# Substitutions in a minibinder against signal peptidase I

The target was signal peptidase I from Streptomycetaceae.

Target sequence: MHTAELVYLAGLTLTFSVIASCTYFVRVVSESMAPTLLVDDRLLVIRRAVLTRCFPARGQIVVFTADAKNPEGGSSRRRMVKRVAATGGDSILVGDDFLADGGYEPKRVDVPAGGLYVLGDNRQVSRDSREYGCIPSRQVTGLVVLVVWPPRRARVVR

Starting 64-residue binder: DDDDNPEIVYDPELMGYVVDAFVKKNEKQFKKAGLNDKQIKKIKKLLIKRMYSILKKARKEFKQ

The two are predicted to dock like this:
């Protein structure tokens, strides 16, 4: 009789199920987070509902919703994946003028309470807060924690 | 190419991979519990079914 081992195994499978219910998977479709996240990566995302009040925080990669302009003149809600560069109460210097060859005047952005300033890791192609400004933190729906597929790219996202 | 809009997914390959990784990581515990390979295969199938059920619910919530 393997009662203690069966109890332990039952605990493991229950833990797996609970984690599965607190998460979801997404497929990356944009190059905006390259090389951190590549097109067709599958990500494990923790649902916002199970995260603490310390979320979202600087450095985290988040999924959020935003309105997008339709060509027909309306808007639709889209999901985005970006890195939090600054949170409410922070100031951040913003510009693509960190070039080696010249002087520049970075723009200072003060992030309002309840706001987030988000950037794609692929600065040259990402459309992010540099274009649309800070986003309300309430629009964040999840935290990206792992690349899970393809297996050769499986890792903790930082 | 600035259209992020990541897709919620439930690929059979991904589900199989995730469950296989879970079972492989805990293989010692499965065998200590006295389970043979047939029983472990059954558990994999049940866990895959459970993951599909959970992800179906998640997909509905995000569409609404």
């Amino acid at each position: 009789m393997h009662t203690a081992e069966l109890v332990y195994l039952a605990g493991l499978t229950l833990t797996f199920s609970v984690i599965a219910s607190c998460t979801y998977f997404v497929r990356v479709v944009s190059e905006s987070m390259a090389p951190t996240l590549l097109v067709d990566d599958r990500l494990l995302v923790i649902r916002r509902a199970v995260l603490t009040r310390c979320f979202p925080a600087r450095g985290q990669i988040v999924v959020f919703t935003a309105d997008a302009k339709n060509p027909e003149g309306g808007s639709s809600r889209r999901r985005m994946v970006k890195r939090v560069a600054a949170t409410g109460g922070d100031s951040i210097l913003v510009g693509d003028d960190f070039l080696a060859d010249g002087g520049y005047e970075p723009k200072r952005v003060d992030v309002p309470a309840g706001g987030l300033y988000v950037l794609g890791d692929n600065r040259q192609v990402s459309r992010d807060s540099r274009e649309y400004g800070c986003i309300p933190s309430r629009q964040v729906t999840g935290l990206v924690v792992l690349v899970v597929w393809p297996p050769r790219r499986a890792r903790v996202v930082r | 190419d600035d259209d992020d809009n990541p897709e919620i997914v439930y690929d059979p390959e991904l589900m199989g991979y995730v469950v296989d990784a879970f079972v492989k990581k805990n293989e010692k515990q499965f065998k200590k519990a006295g389970l043979n390979d047939k029983q472990i295969k059954k558990i994999k199938k049940l866990l895959i079914k459970r993951m599909y059920s959970i992800l179906k619910k998640a997909r509905k919530e995000f569409k609404q």

All structures and binding effects here were computed, so however plausible, they are not measurements.

## 1. D2A, L47R, R50W

This variant was a poorer predicted binder than the start, which remained the template. Binder D2 had touched target R127, while L47 and R50, in the binder's second helix, had met target F16 and hydrogen-bonded to S17, respectively. The variant could not be placed reliably, but burying arginine beside F16 was one possible cost.

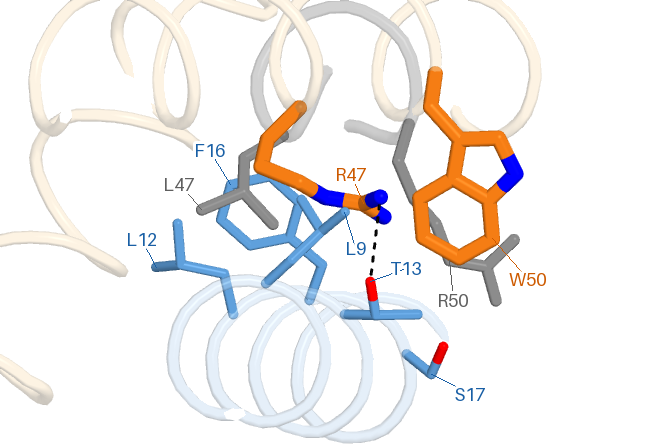
L47R and R50W near target T13, F16 and S17, with old side chains gray, new ones orange and target residues blue. Each close-up shows one of several predicted models, with close polar atoms joined by dashes; the text follows the consensus of the predictions, so the two can differ.

## 2. D3Y, F62L, K63N

Computed binding went up, making this the template. In the binder's N-terminal loop, Y3 gave up a salt bridge to target R78. Near the C-terminus, L62 kept contact with target Y24 but lost R79, which N63 now hydrogen-bonded. Binder I8 also reached Y24. A neutral amide probably suited R79 better than lysine, though no substitution was isolated.

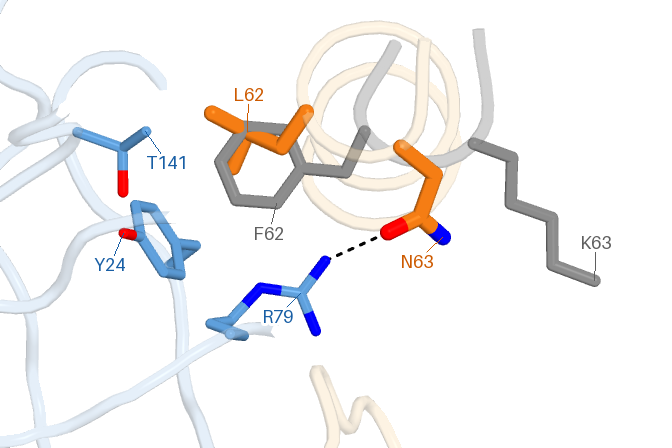
F62L and K63N with target Y24, R79 and T141.

## 3. D2H, Q29K, L55K

The variant ranked lower than the template. Binder H2 only grazed target R127, and K29 hydrogen-bonded to target Y8 but lost L12. Position 55 had rested against target Y24 and F25, yet lysine found no lasting partner here. The pose shifted, and binder D4 lost hydrogen bonds to target S32 and V81, which may have mattered.

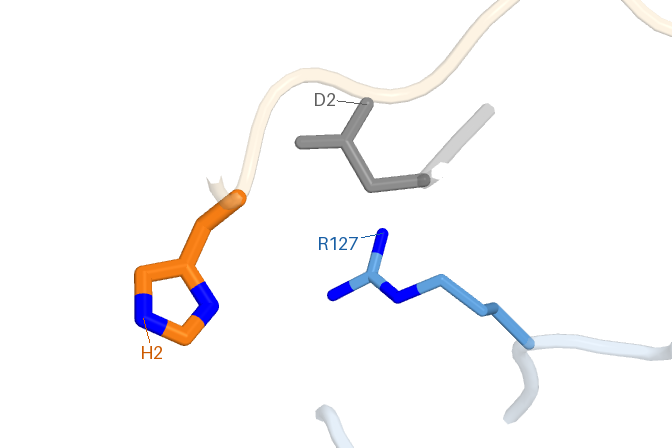
D2H near target R127, with the old binder superposed on the new pose.

## 4. D11G, E13L, L55F

Predicted affinity was lower. Binder F55 added target A20 and T23 to leucine's contacts, while L13 lost a marginal contact with target W149. G11 removed the salt bridge to target R42 from the loop before the binder's first helix, a loss that may have outweighed the extra packing.

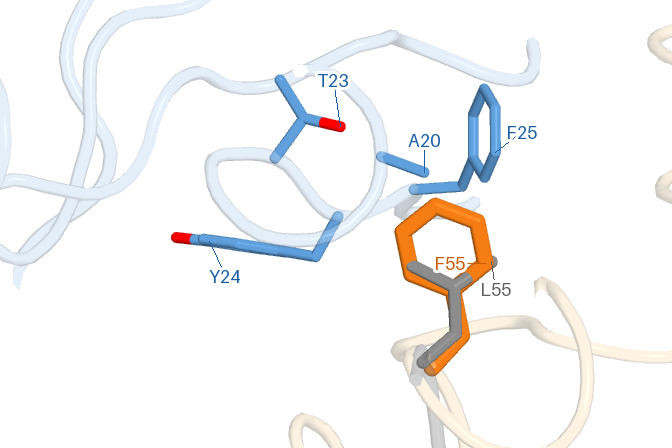
L55F among target A20, T23, Y24 and F25.

## 5. N5R, A33T, E61I

Computed binding fell sharply, and no dependable pose emerged. Binder N5 had paired with the backbone of target R79, A33 had touched target E5, and E61 had formed a salt bridge with target R47. Adding a positive charge and removing a negative one plausibly suited this arginine-rich surface badly.

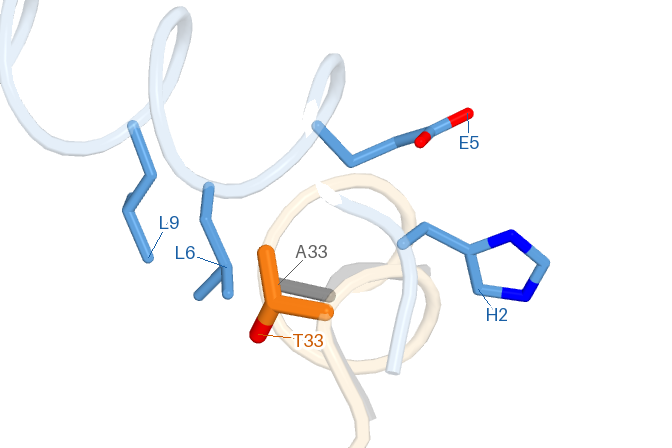
A33T near target E5, L6 and L9, superposed on the template's pose.

## 6. D2H, N5E

This pair was predicted to diminish binding. Binder H2 traded faint contacts with target M80 and R127 for Y132. Binder E5 lost asparagine's backbone pairing with target R79 and only brushed R78 and M80, so its charge apparently found no partner in this model.

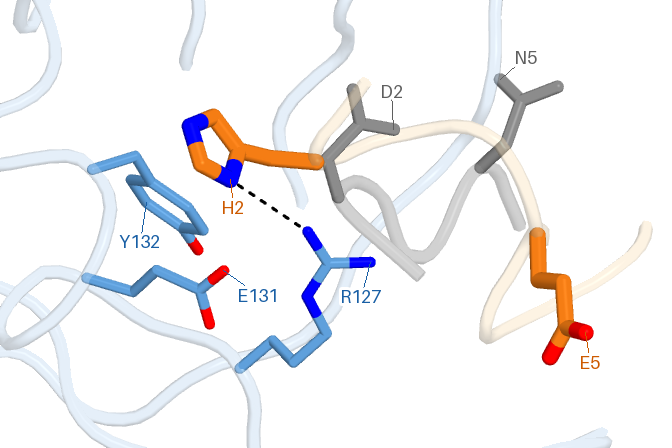
D2H and N5E with target R127, E131 and Y132, the old binder superposed on the new pose.

## 7. A33S, E61D

Computed binding was essentially unchanged, and the template stayed. Binder S33 kept contact with target E5, hydrogen-bonded to its backbone and touched L6. Binder D61 preserved the salt bridge to target R47. Keeping one site small and the other acidic seemed to be tolerated.

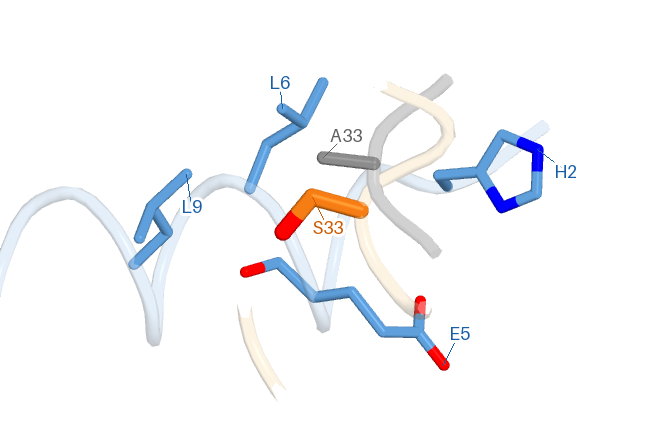
A33S beside target H2, E5, L6 and L9.

## 8. D1I, D4G, V18A

The result was a much poorer predicted binder with no trustworthy placement. Binder D1 had made a backbone hydrogen bond to target R127, and V18 had lain against target F16 and F25. Binder D4 had hydrogen-bonded to target S30, S32 and V81 and formed a salt bridge with K82. Stripping a polar anchor and a hydrophobic contact together was probably too much.

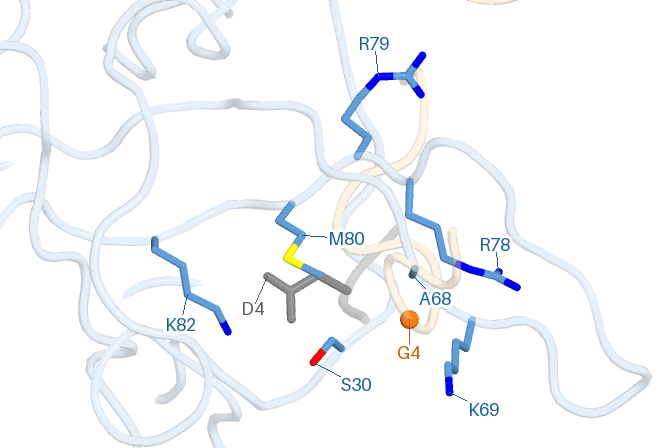
D4G near target S30, M80 and K82, superposed on the template's pose.

## 9. Y3H, L14D

This variant ranked far lower, and its pose was uncertain. Binder Y3 had lacked a stable partner, whereas L14, in the first helix, had sat against target F25 and R42. L14D was the likelier culprit, since even with an arginine nearby, a carboxylate is costly to bury against a phenyl ring.

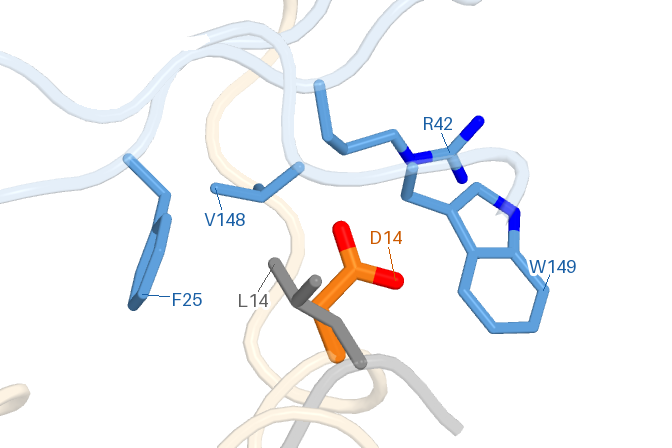
L14D near target F25, R42 and W149, superposed on the template's pose.

## 10. N5W, V19L

Predicted affinity was much lower, with no reliable complex. Binder N5 had paired with target R79's backbone, and V19 had touched target F16. Either larger side chain might have crowded its site, but the contacts could not settle this.

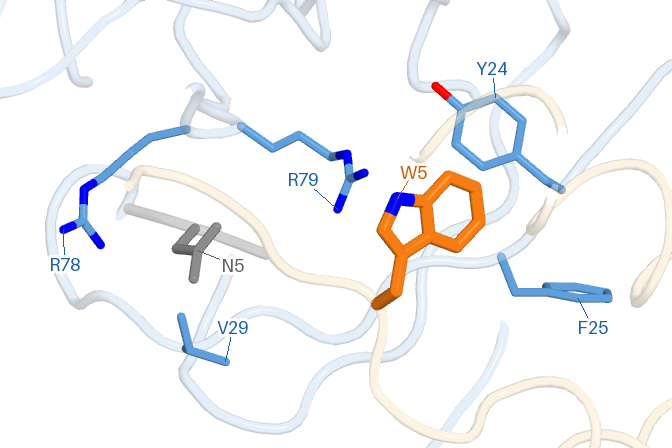
N5W near target V29, R78 and R79, superposed on the template's pose.

## 11. P6A, D11L

Computed binding dropped steeply, leaving the pose undetermined. P6, in the binder's short strand, had nestled against target V26 and R79 through V81. Binder D11 had paired with target R42. As in variant 4, removing that acid accompanied a decline, suggesting that the salt bridge mattered.

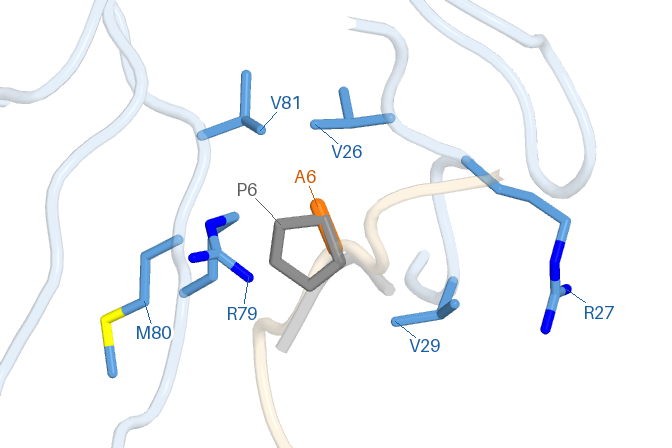
P6A with target V26, R79, M80 and V81.

## 12. Y3D, A33R

These substitutions were predicted to diminish binding greatly. The restored binder D3 gained a salt bridge to target R127, and R33 reached target Y8 as well as E5. However, the pose shifted and binder D4 lost target S30, S32 and M80. The new salt bridge apparently did not compensate, and arginine may have been too bulky at position 33.

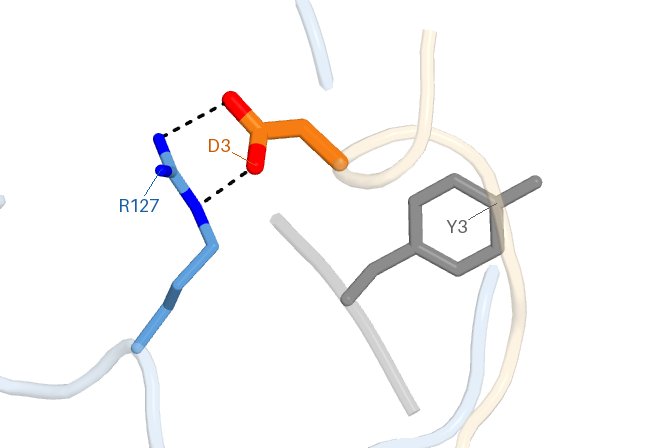
Y3D near target R127, with the old binder superposed on the new pose.

## 13. N5E, L55K

This was a better predicted binder and became the template. Binder E5 exchanged backbone pairing with target R79 for contact with R78. Binder K55 lost target Y24 but stayed against F25 and hydrogen-bonded to T23 and the backbones of A20 and T23. Lysine can lay its carbon chain along a ring while its amine reaches polar groups. Both substitutions had appeared in lower-ranked variants, each alongside D2H, so their value seemed to depend on context.

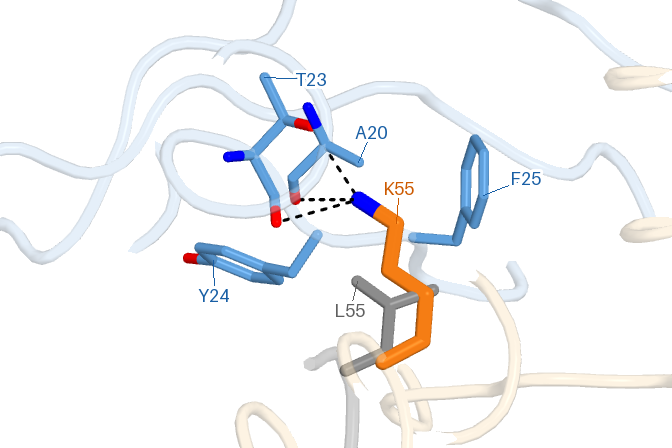
L55K among target A20, T23, Y24 and F25.

## 14. F22V, A33E

Computed binding went down. In the binder's first helix, F22 had spanned target L12, T13 and F16, but valine reached only F16. Binder E33 moved from target E5 and L6 to Y8, and neighboring contacts rearranged. Reduced hydrophobic coverage and repulsion from target E5 were both plausible causes.

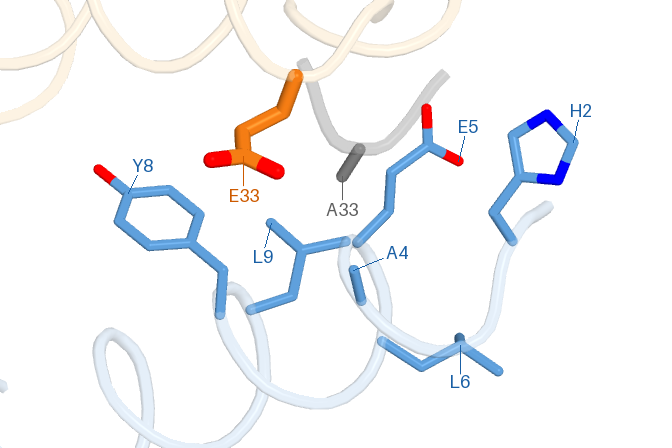
A33E with target E5, L6, Y8 and L9.

## 15. E5L, L14K

The variant ranked far lower and had no credible pose. Binder E5 had touched target R78, and L14 had contacted target F25, R42 and W149. As in variant 9, position 14 received a charge in a largely aromatic pocket, although losing the acid at position 5 could also have contributed.

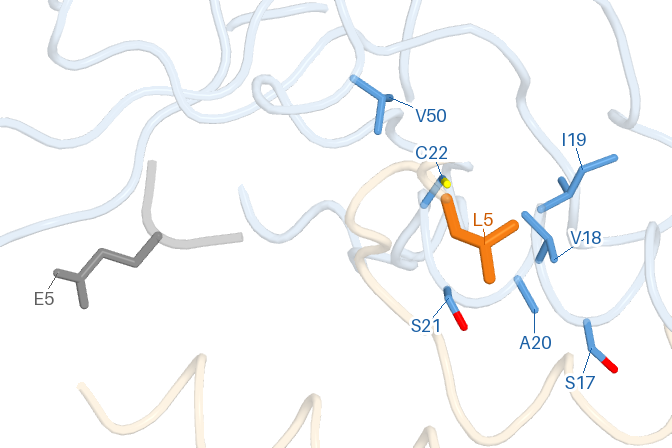
E5L with target S17 through C22 and V50, superposed on the template's pose.

## 16. Y17R, Q29R

Predicted affinity was far lower, and the binder's placement was unresolved. In its first helix, Y17 had covered target W149 and P151, and Q29 had met target Y8 and L12. Charged arginines were presumably a poor match for these largely nonpolar patches.

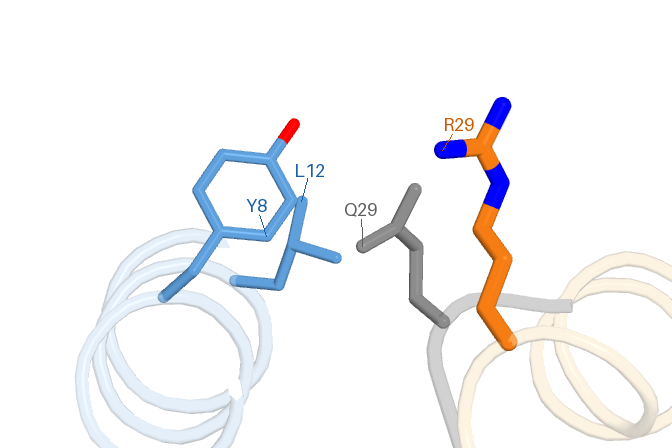
Q29R near target Y8 and L12, superposed on the template's pose.

## 17. P6A, M15I

This pair was predicted to boost binding and was carried forward. Binder I15 barely reached target F25, which methionine had contacted. Binder A6 kept target V26, lost M80 and V81, and paired backbones with R79. The preceding loop rearranged, with binder E5 taking over D4's contacts to target S30, S32, M80, V81 and K82. Alanine has the backbone NH that proline lacks, which may have enabled this arrangement. The result also pointed to D11L as the main problem in variant 11.

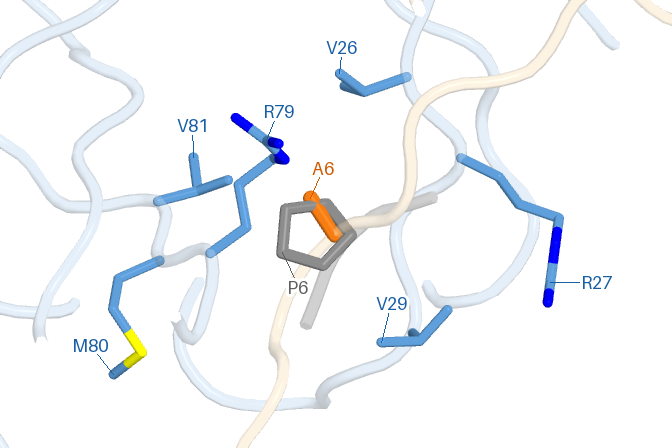
P6A with target V26, R27, V29 and R79 through V81.

## 18. L14F, Q29L

The variant ranked lower than the template. Binder F14 kept leucine's partners and added target V148, while binder L29 extended from target Y8 to E5 and L9. The broader contacts did not explain the decline.

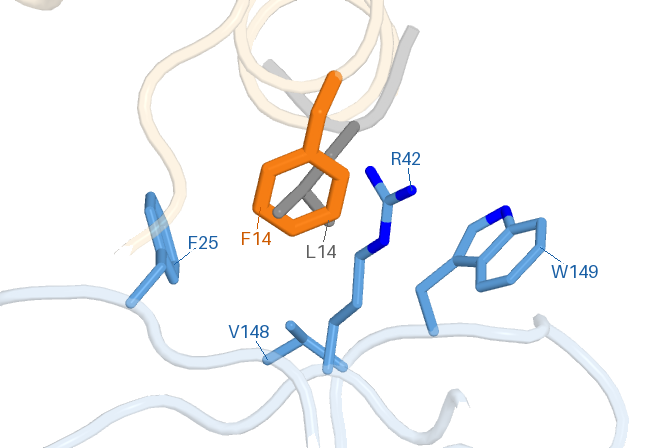
L14F among target F25, R42, V148 and W149.

## What the predictions favored

The best design was variant 17, a far better predicted binder than the start, with a confidently modelled interface. It carried D3Y, N5E, P6A, M15I, L55K, F62L and K63N.

Final sequence: DDYDEAEIVYDPELIGYVVDAFVKKNEKQFKKAGLNDKQIKKIKKLLIKRMYSIKKKARKELNQ

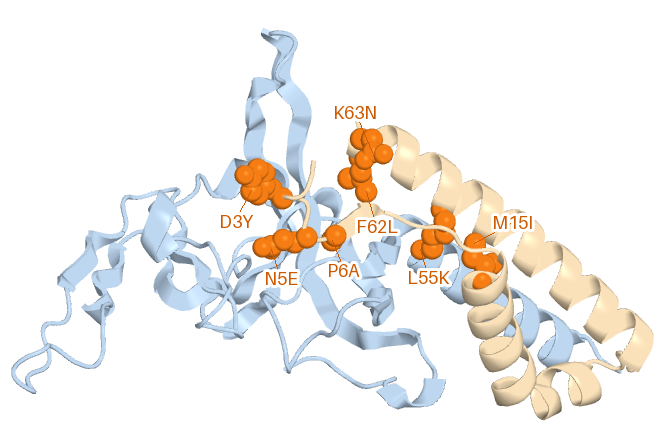
The final complex, with the target pale blue, the binder pale orange and side chains differing from the start as orange spheres.

The predictions favored an extended segment, binder residues 5 through 9, pairing its backbone with target F25, R27, V29 and R79, with alanine at position 6. They also favored acids facing the target's basic residues: binder E5 at K82, E7 at R27, D11 at R42, and glutamate or aspartate at position 61 for R47.

The hydrophobic side of the interface relied on binder L14 against target F25 and W149, Y17 against W149 and P151, and V18, V19, F22 and M51 around F16. Binder position 33 fared best when small, beside target E5 and L6. Binder K55 supplied hydrogen bonds at target A20 and T23, and N63 at R79.

Every variant combined substitutions, so individual effects remained inferences. The patterns to avoid were charge at binder position 14, loss of the acid at 11, trimming the residues that covered target F16, and long charged side chains at 29 or 33. Extra contacts alone did not ensure higher predicted affinity.